# Reading an antibody interface on a bacterial GIY-YIG protein

The target, a bacterial GIY-YIG domain-containing protein: MAYTVYVLKDELKNTYTGYTSDLERRIWEHNNKITRSTRKGKNWKVVYTKEFEIKSEALKYEQFLKSGKGRELLKSWGVV

The starting antibody Fv: VH: QVQLQETGGGLVQPGGSMKISCVTSGFTFSGTDISWVRQSPGKGLEWVAEIFLLPPISTTYYAPSVKGRFTVSRDDSQNMVYLQMNNLRAEDTGIYYCAQTIFANLGFQYWGQGTTVTVSS VL: DIVLTQTPLTLPVSPGQRATISCRASQSLSIFSLQYLNWYQQKPGQPPKLLVHAASKLASGVPARFSGSGSGTDFTLTIHPVEPEDFATYYCQQNGRSPQTFGGGTKLEIK

Predicted structure:
């Protein structure tokens, strides 16, 4: 069982960070306006993934990437 | 700037143990992976093990060829990553590099110079 | 394990010409649009040096004469024009599925 932490970017340069156990379904949901937080975005593309076997570690990493330091690192390395 | 330096290689007999180290510098921030990659004439480049550097996360990964025999660990206060190698075999002989990837899809951006491990009678 | 097959094993070229190196994966390296295929250069006595990540993105400081392309299972590294300092061994590497694996290498030789 794997939990994927992912980062999306849309064509308007918005970003979204999440985690999921089913990446394909989740990305489909984002691009079909089912998820409220990404509903206003357009053509969300996956720009980063990392898999974890342990859910709590995926959640901690997701929280890190949503922090100021995490966002700064994603930008500085050209992920977003 | 990121710098990596391996130490601790040498000669060891089959069945023996050895611990090699990677000193890291030029970053104070967690959220990266350090891998051990080895190279030999017979097997070329082979990924061995990986540790994610974001406390309190303890994620490690191992190649099947070393799982159960090798343990990767870290000491964040000294910026050290270790590879403990037990029950060594002749096929473990090679140059061992530590290499860093910033976010998995960027490849191994930084490499040390390598340390040689020779497993021979 | 994903096997990466590089062709050719040895590639003789003259400086100024084009070199094309192929890497074929036994399974797709795509996760959506992300291509988990990297290229490295290695000279004797040195560690590998990252040239290309995500199939086509040049690493910092790599000259524009290097380019990567491909998706899924078929990937190419192109060097044009080949310079004298480019004679080295080149490896592809996948990091999309554990264990991470490397190709067997392609030695670029002066013709």
């Amino acid at each position: 069982m794997a939990y994927t932490v992912y980062v999306l970017k849309d064509e308007l340069k918005n970003t979204y960070t999440g985690y999921t156990s089913d990446l394909e379904r989740r990305i489909w949901e984002h691009n079909n306006k089912i998820t409220r937080s990404t509903r206003k975005g357009k053509n969300w593309k996956v720009v980063y993934t990392k898999e974890f076997e342990i859910k709590s570690e995926a959640l901690k990493y997701e929280q890190f990437l949503k922090s100021g330091k995490g966002r700064e690192l994603l930008k500085s390395w050209g992920v977003v | 700037q990121v710098q990596l330096q391996e130490t601790g290689g040498g000669l060891v007999q089959p069945g023996g143990s050895m611990k090699i180290s990677c000193v890291t510098s030029g970053f104070t921030f967690s959220g990266t992976d350090i891998s051990w990659v080895r190279q030999s004439p017979g097997k070329g480049l082979e990924w061995v093990a990986e540790i994610f550097l974001l406390p309190p996360i303890s994620t490690t990964y191992y190649a099947p060829s070393v799982k159960g025999r090798f343990t990767v660990s870290r000491d964040d206060s000294q910026n050290m990553v270790y590879l403990q190698m037990n029950n060594l075999r002749a096929e473990d002989t090679g140059i061992y590099y530590c290499a860093q990837t910033i976010f998995a899809n960027l490849g191994f951006q930084y490499w040390g110079q390598g340390t040689t491990v020779t497993v021979s009678s | 394990d994903i096997v990466l097959t590089q062709t050719p094993l040895t590639l003789p070229v003259s400086p100024g010409q084009r070199a094309t190196i192929s890497c074929r994966a036994s399974q797709s390296l795509s996760i959506f649009s992300l291509q988990y295929l990297n290229w490295y250069q290695q000279k004797p006595g040195q560690p590998p040096k990252l040239l290309v990540h995500a199939a086509s993105k040049l690493a910092s400081g790599v000259p524009a004469r290097f380019s990567g392309s491909g998706s899924g299972t078929d990937f190419t590294l192109t060097i044009h024009p080949v310079e004298p300092e480019d004679f080295a061994t080149y490896y592809c590497q996948q990091n999309g599925r554990s264990p991470q694996t490397f190709g067997g290498g392609t030695k670029l030789e002066i013709k």

The site combines target strand residues K45 to K50 and F52 with helical surfaces around L23 to I27, E57 to L65 and K69 to W77, plus loop residues G78 and V79. Antibody residues are marked heavy or light, and numbering is sequential along each chain. Each edit is made on the incumbent, the best design so far. All structures and binding effects here are computed, not measured.

## The light-chain loops and the edge of CDR-H3

Q: What does light S30T, in CDR-L1, do to the starting design?

A: Predicted binding is about the same, so the edit is not kept. Neither serine nor threonine holds a steady contact with the target. Elsewhere, heavy S58 loses its hydrogen bonds to target E57 at no apparent cost.

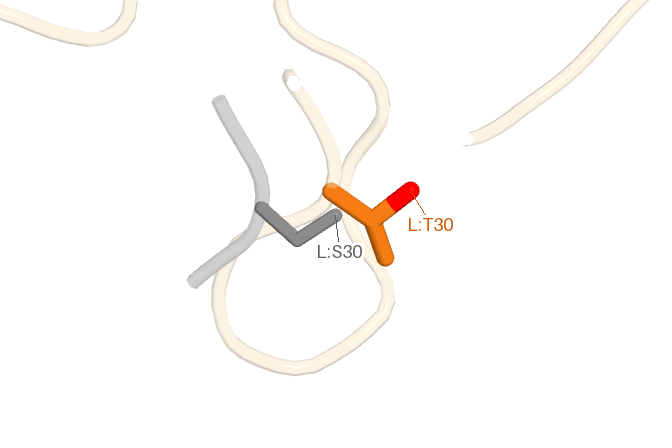
Light S30T, with the old side chain gray and the new one orange; target residues, blue in other close-ups, are too distant to be drawn. The close-ups each come from a single predicted structure, whose polar contacts are dashed; the text follows the consensus of the predictions, so the two can differ.

Q: How does light S98Y, in CDR-L3, fare?

A: There is no clear predicted gain or loss. Serine has no lasting partner, and the much larger tyrosine only grazes target K50.

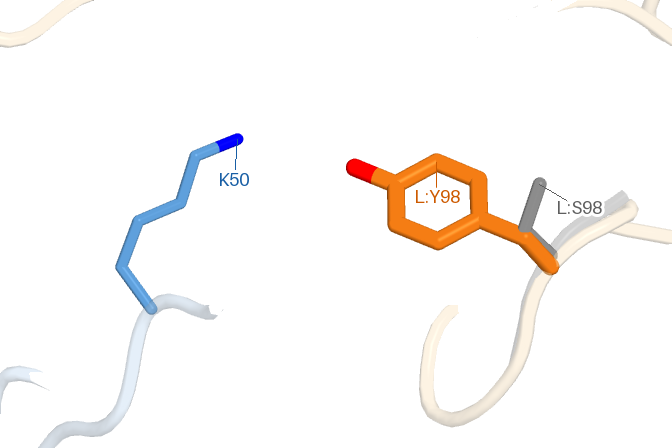
Light S98Y beside target K50.

Q: What follows from heavy Y110M, in CDR-H3?

A: The design is expected to bind about as well as the incumbent. Tyrosine rests against target W77, whereas methionine finds no stable contact, which suggests that this aromatic pairing is dispensable.

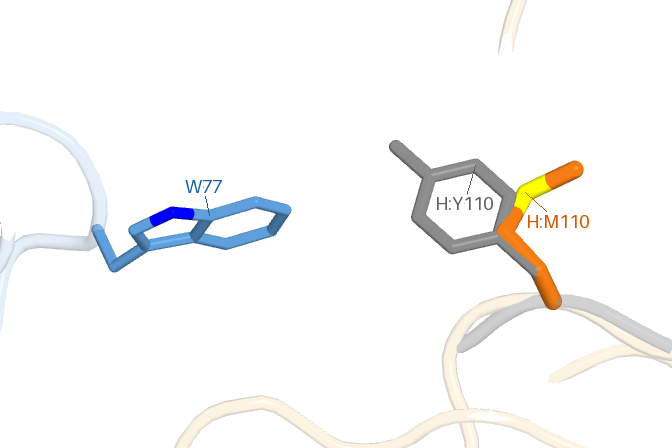
Heavy Y110M with target W77.

Q: How does the complex respond to light L34D, in CDR-L1?

A: The edit is predicted to destabilize it severely. Leucine lies against target V46, V47 and Y48, but the aspartate design cannot be placed reliably on the target. A likely reason is that a charged group gives up water near this hydrophobic stretch and gets little in return.

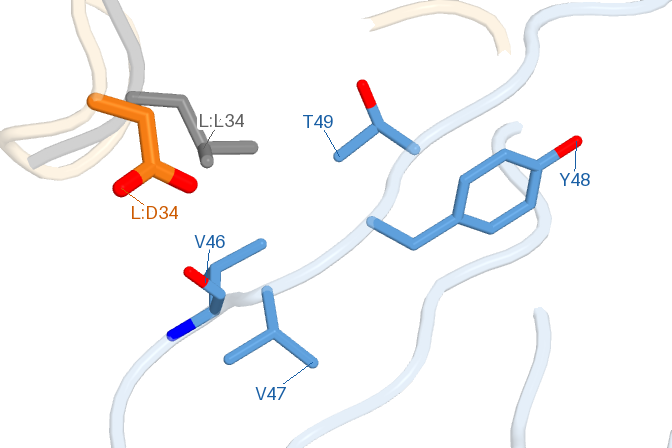
Light L34D laid onto the earlier design's pose, with target V46, V47, Y48 and T49.

## The heavy-chain loops

Q: What is the effect of heavy S58E, in CDR-H2?

A: Predicted binding hardly moves. Serine hydrogen-bonds to target E57 through both backbone and side chain, and glutamate keeps only the backbone bond. The hydroxyl seems to contribute little.

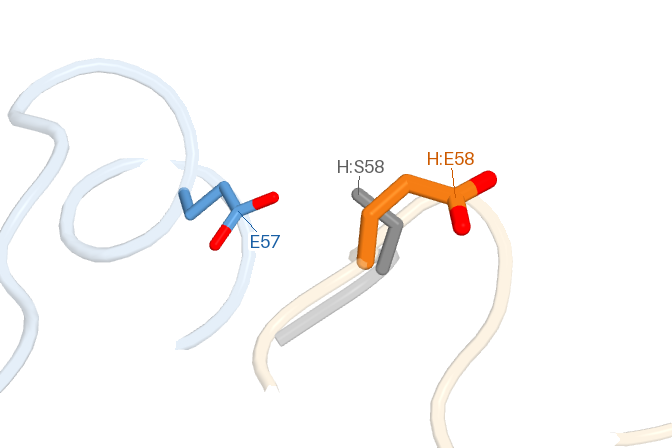
Heavy S58E next to target E57.

Q: Where does heavy F103I, in CDR-H3, leave the design?

A: It is about level with the incumbent in predicted binding. Phenylalanine contacts a hydrophobic patch of target Y48, L65, L73, L74, W77 and V79, of which isoleucine retains Y48, L73 and L74. Heavy I102 gains packing against target L73 and heavy A104 a backbone hydrogen bond to target Y48, while CDR-H2 gains and loses contacts. A smaller nonpolar residue appears adequate, perhaps because its neighbours compensate.

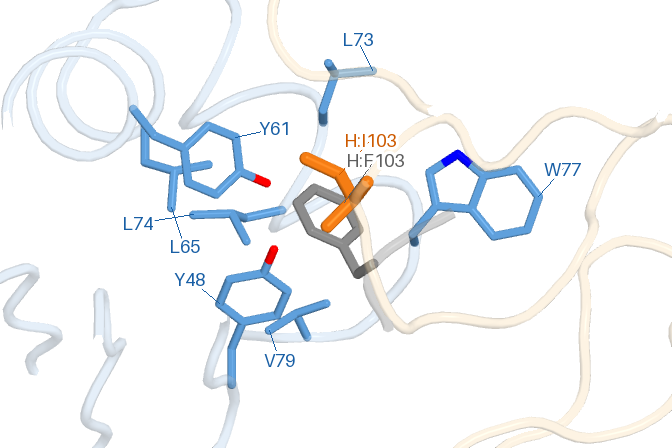
Heavy F103I among target Y48, Y61, L65, L73, L74, W77 and V79.

Q: What about heavy A104L, one position along?

A: This design is predicted to bind worse. Alanine only brushes target Y48 and T49, and leucine packs against Y48. However, heavy F103 loses target V79 and heavy S58 loses its bonds to target E57. The added bulk may disturb how the loops sit.

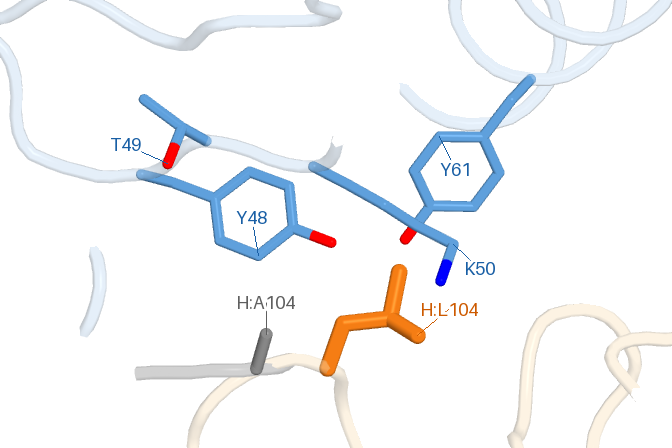
Heavy A104L with target Y48, T49, K50 and Y61.

Q: How does heavy L54M, in CDR-H2, compare?

A: It is predicted to be roughly neutral, and the starting design remains the incumbent. Both leucine and methionine lie against target Y61 and F64, whose rings seem to accept either nonpolar side chain.

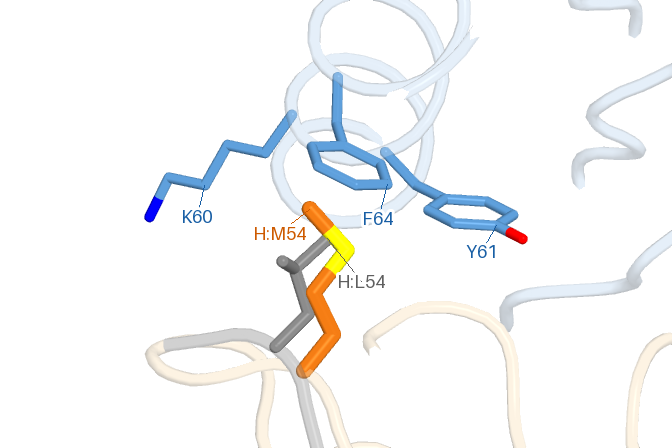
Heavy L54M near target K60, Y61 and F64.

Q: What happens with heavy D33A, in CDR-H1?

A: The design is predicted to bind better and becomes the incumbent. Aspartate forms a salt bridge with target K50, while alanine has no steady target partner. Heavy Q109 gains contact with target W77, and CDR-H2 loses some packing and a backbone hydrogen bond. These contacts do not readily explain the gain. Possibly the salt bridge fails to repay the cost of stripping water from the aspartate.

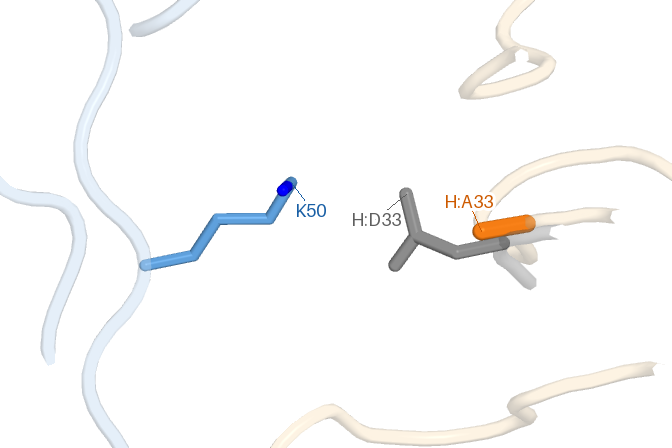
Heavy D33A with target K50.

## CDR-L1 and CDR-H3 along the strand and helices

Q: With heavy D33A carried forward, what does light F32Y do in CDR-L1?

A: It brings a predicted loss. Phenylalanine nestles against target L23, E24, I27 and V46. Tyrosine adds a hydrogen bond to the target E24 backbone but loses I27, and heavy N105 loses its bond to the target V47 backbone. Accommodating the hydroxyl may draw the ring out of its nonpolar seat.

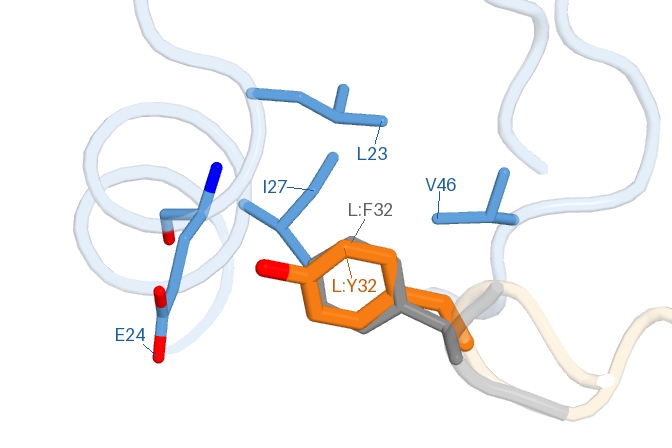
Light F32Y among target L23, E24, I27 and V46.

Q: How does heavy F103T, in CDR-H3, turn out?

A: The design is expected to be a weaker binder. Threonine trades the broad hydrophobic contact for a hydrogen bond to target Y48 and packing against target K50. Heavy E50 gains a salt bridge to that lysine, but heavy Q109 and Y110 both lose target W77. The polar contacts apparently cannot replace the lost packing.

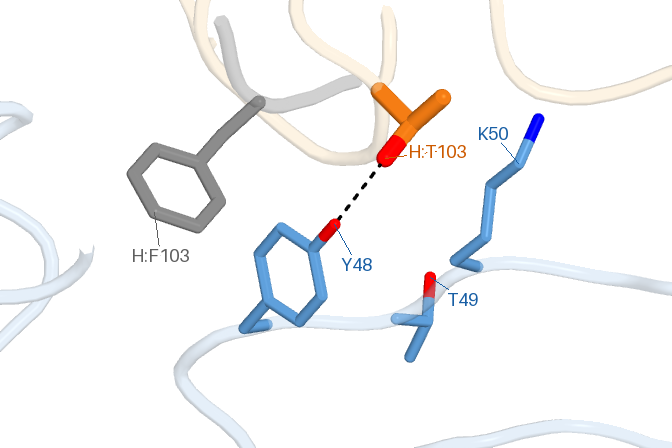
Heavy F103T, with the old binder laid onto the new pose, near target Y48, T49 and K50.

Q: What comes of light L34F, in CDR-L1?

A: It is predicted to destabilize the complex. Of leucine's partners, target V46, V47 and Y48, phenylalanine keeps only V47, and heavy N105 moves its hydrogen bond from the backbone of target V47 to that of T49. Together with light L34D, this suggests that shape matters here as well as hydrophobicity.

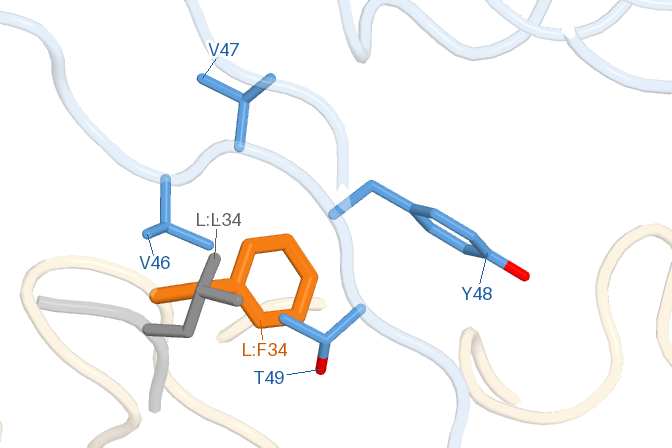
Light L34F alongside target V46, V47, Y48 and T49.

Q: How does heavy Q109Y, in CDR-H3, affect binding?

A: No appreciable change is predicted, so glutamine stays. Both residues lean on target W77, and the aromatic ring offers no evident advantage.

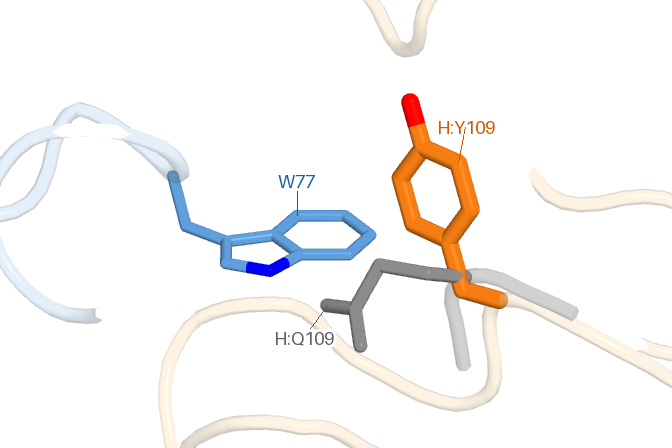
Heavy Q109Y beside target W77.

Q: What does heavy F103S do in the same loop?

A: The result is a predicted loss. Serine gives up the hydrophobic patch and merely skims target Y48. As with threonine, heavy E50 pairs with target K50 while heavy Q109 and Y110 leave target W77. A small polar residue seems poorly matched to this surface.

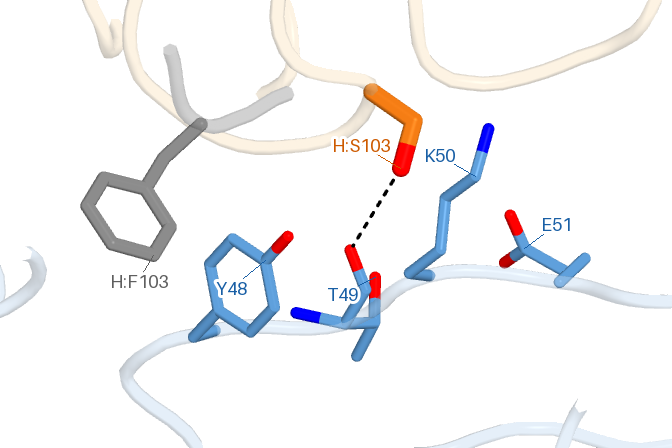
Heavy F103S, with the old binder laid onto the new pose, near target Y48, T49, K50 and E51.

Q: How does heavy F103D fare?

A: It is predicted to bind far worse. Aspartate still reaches target Y48 and W77 but loses the leucines and V79. Heavy N105 loses its bond to the target strand, and heavy Q109 and Y110 lose target W77. Placing a charge against a nonpolar patch probably costs more than placing a hydroxyl there.

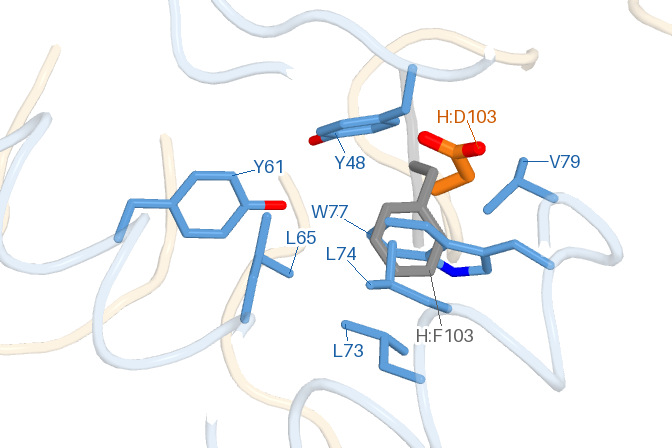
Heavy F103D among target Y48, Y61, L65, L73, L74, W77 and V79.

Q: What is the effect of heavy F103P?

A: It is predicted to stabilize the complex, and it joins heavy D33A in the incumbent. Of phenylalanine's partners, proline keeps only target L73. However, heavy A104 gains a backbone hydrogen bond to target Y48 and packing against target K50, and heavy N105 switches from the backbone of target V47 to that of T49. Proline is nonpolar like the tolerated isoleucine, and its constrained backbone may also hold its neighbours in place against the strand.

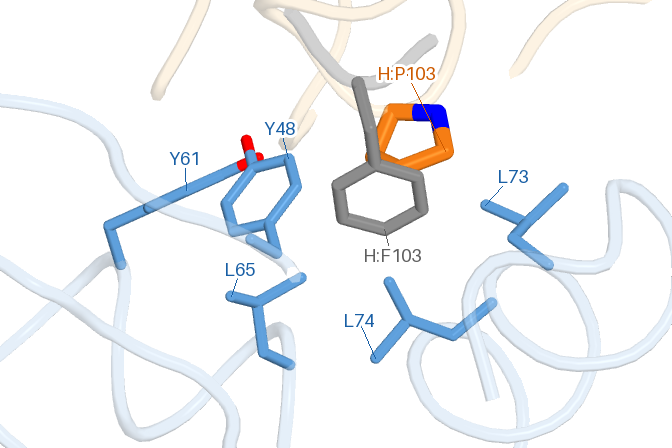
Heavy F103P, with the old binder laid onto the new pose, among target Y48, Y61, L65, L73 and L74.

Q: On this incumbent, what follows from light Y36F, in CDR-L1?

A: A much weaker binder is expected, and the edit is dropped. Tyrosine hydrogen-bonds to both the backbone and side chain of target T49, which phenylalanine scarcely reaches. The pose shifts, and heavy A104 loses target Y48 and K50. New polar contacts from heavy E50 and heavy Y61 do not compensate, suggesting that the hydroxyl anchors the wider arrangement.

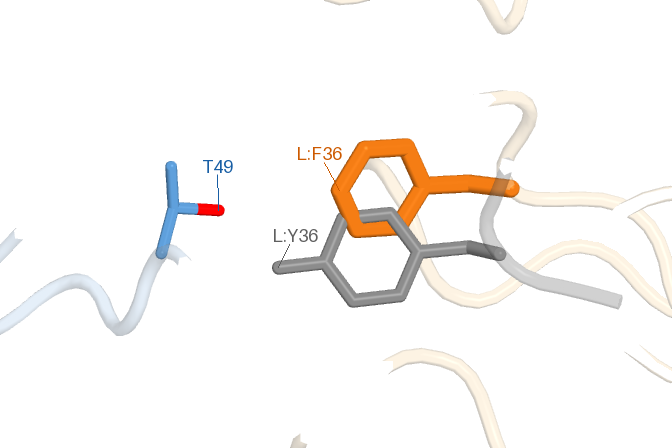
Light Y36F with target T49.

## The interface as a whole

The best design carries heavy D33A and heavy F103P. It is predicted to bind far better than the start, with moderate confidence in the modelled interface.

Its sequence: VH: QVQLQETGGGLVQPGGSMKISCVTSGFTFSGTAISWVRQSPGKGLEWVAEIFLLPPISTTYYAPSVKGRFTVSRDDSQNMVYLQMNNLRAEDTGIYYCAQTIPANLGFQYWGQGTTVTVSS VL: DIVLTQTPLTLPVSPGQRATISCRASQSLSIFSLQYLNWYQQKPGQPPKLLVHAASKLASGVPARFSGSGSGTDFTLTIHPVEPEDFATYYCQQNGRSPQTFGGGTKLEIK

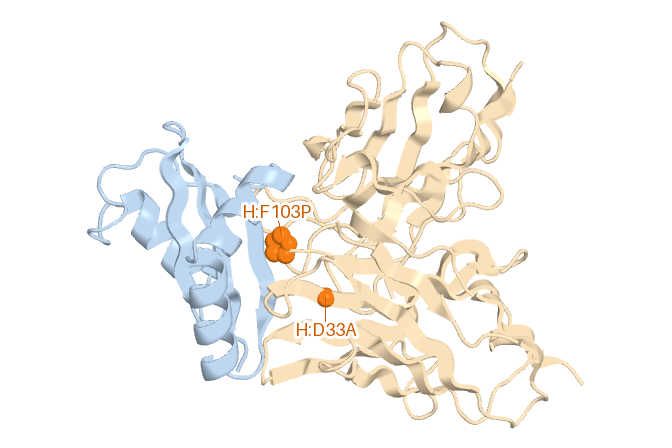
The whole final complex, with the target pale blue, the binder pale orange and the side chains that differ from the start as orange spheres.

On the light chain, the predictions favor tyrosine at 36 to hydrogen-bond with target T49, leucine at 34 against target V47 and Y48, and phenylalanine at 32 against target L23, I27 and V46.

On the heavy chain, they favor alanine over aspartate at 33 and a nonpolar residue at 103. Proline does best of those tried, with heavy A104 and N105 engaging target Y48 to K50. Heavy F52 packs against target K50, F52 and Y61, and heavy L106 against target Y48, W77 and V79, though neither is tested by an edit. Light 30 and 98 and heavy 54, 58, 109 and 110 tolerate the edits tried without predicted benefit.

The predictions disfavor aspartate or phenylalanine at light 34, small polar or acidic residues at heavy 103, leucine's bulk at heavy 104, an added hydroxyl at light 32 and a missing one at light 36.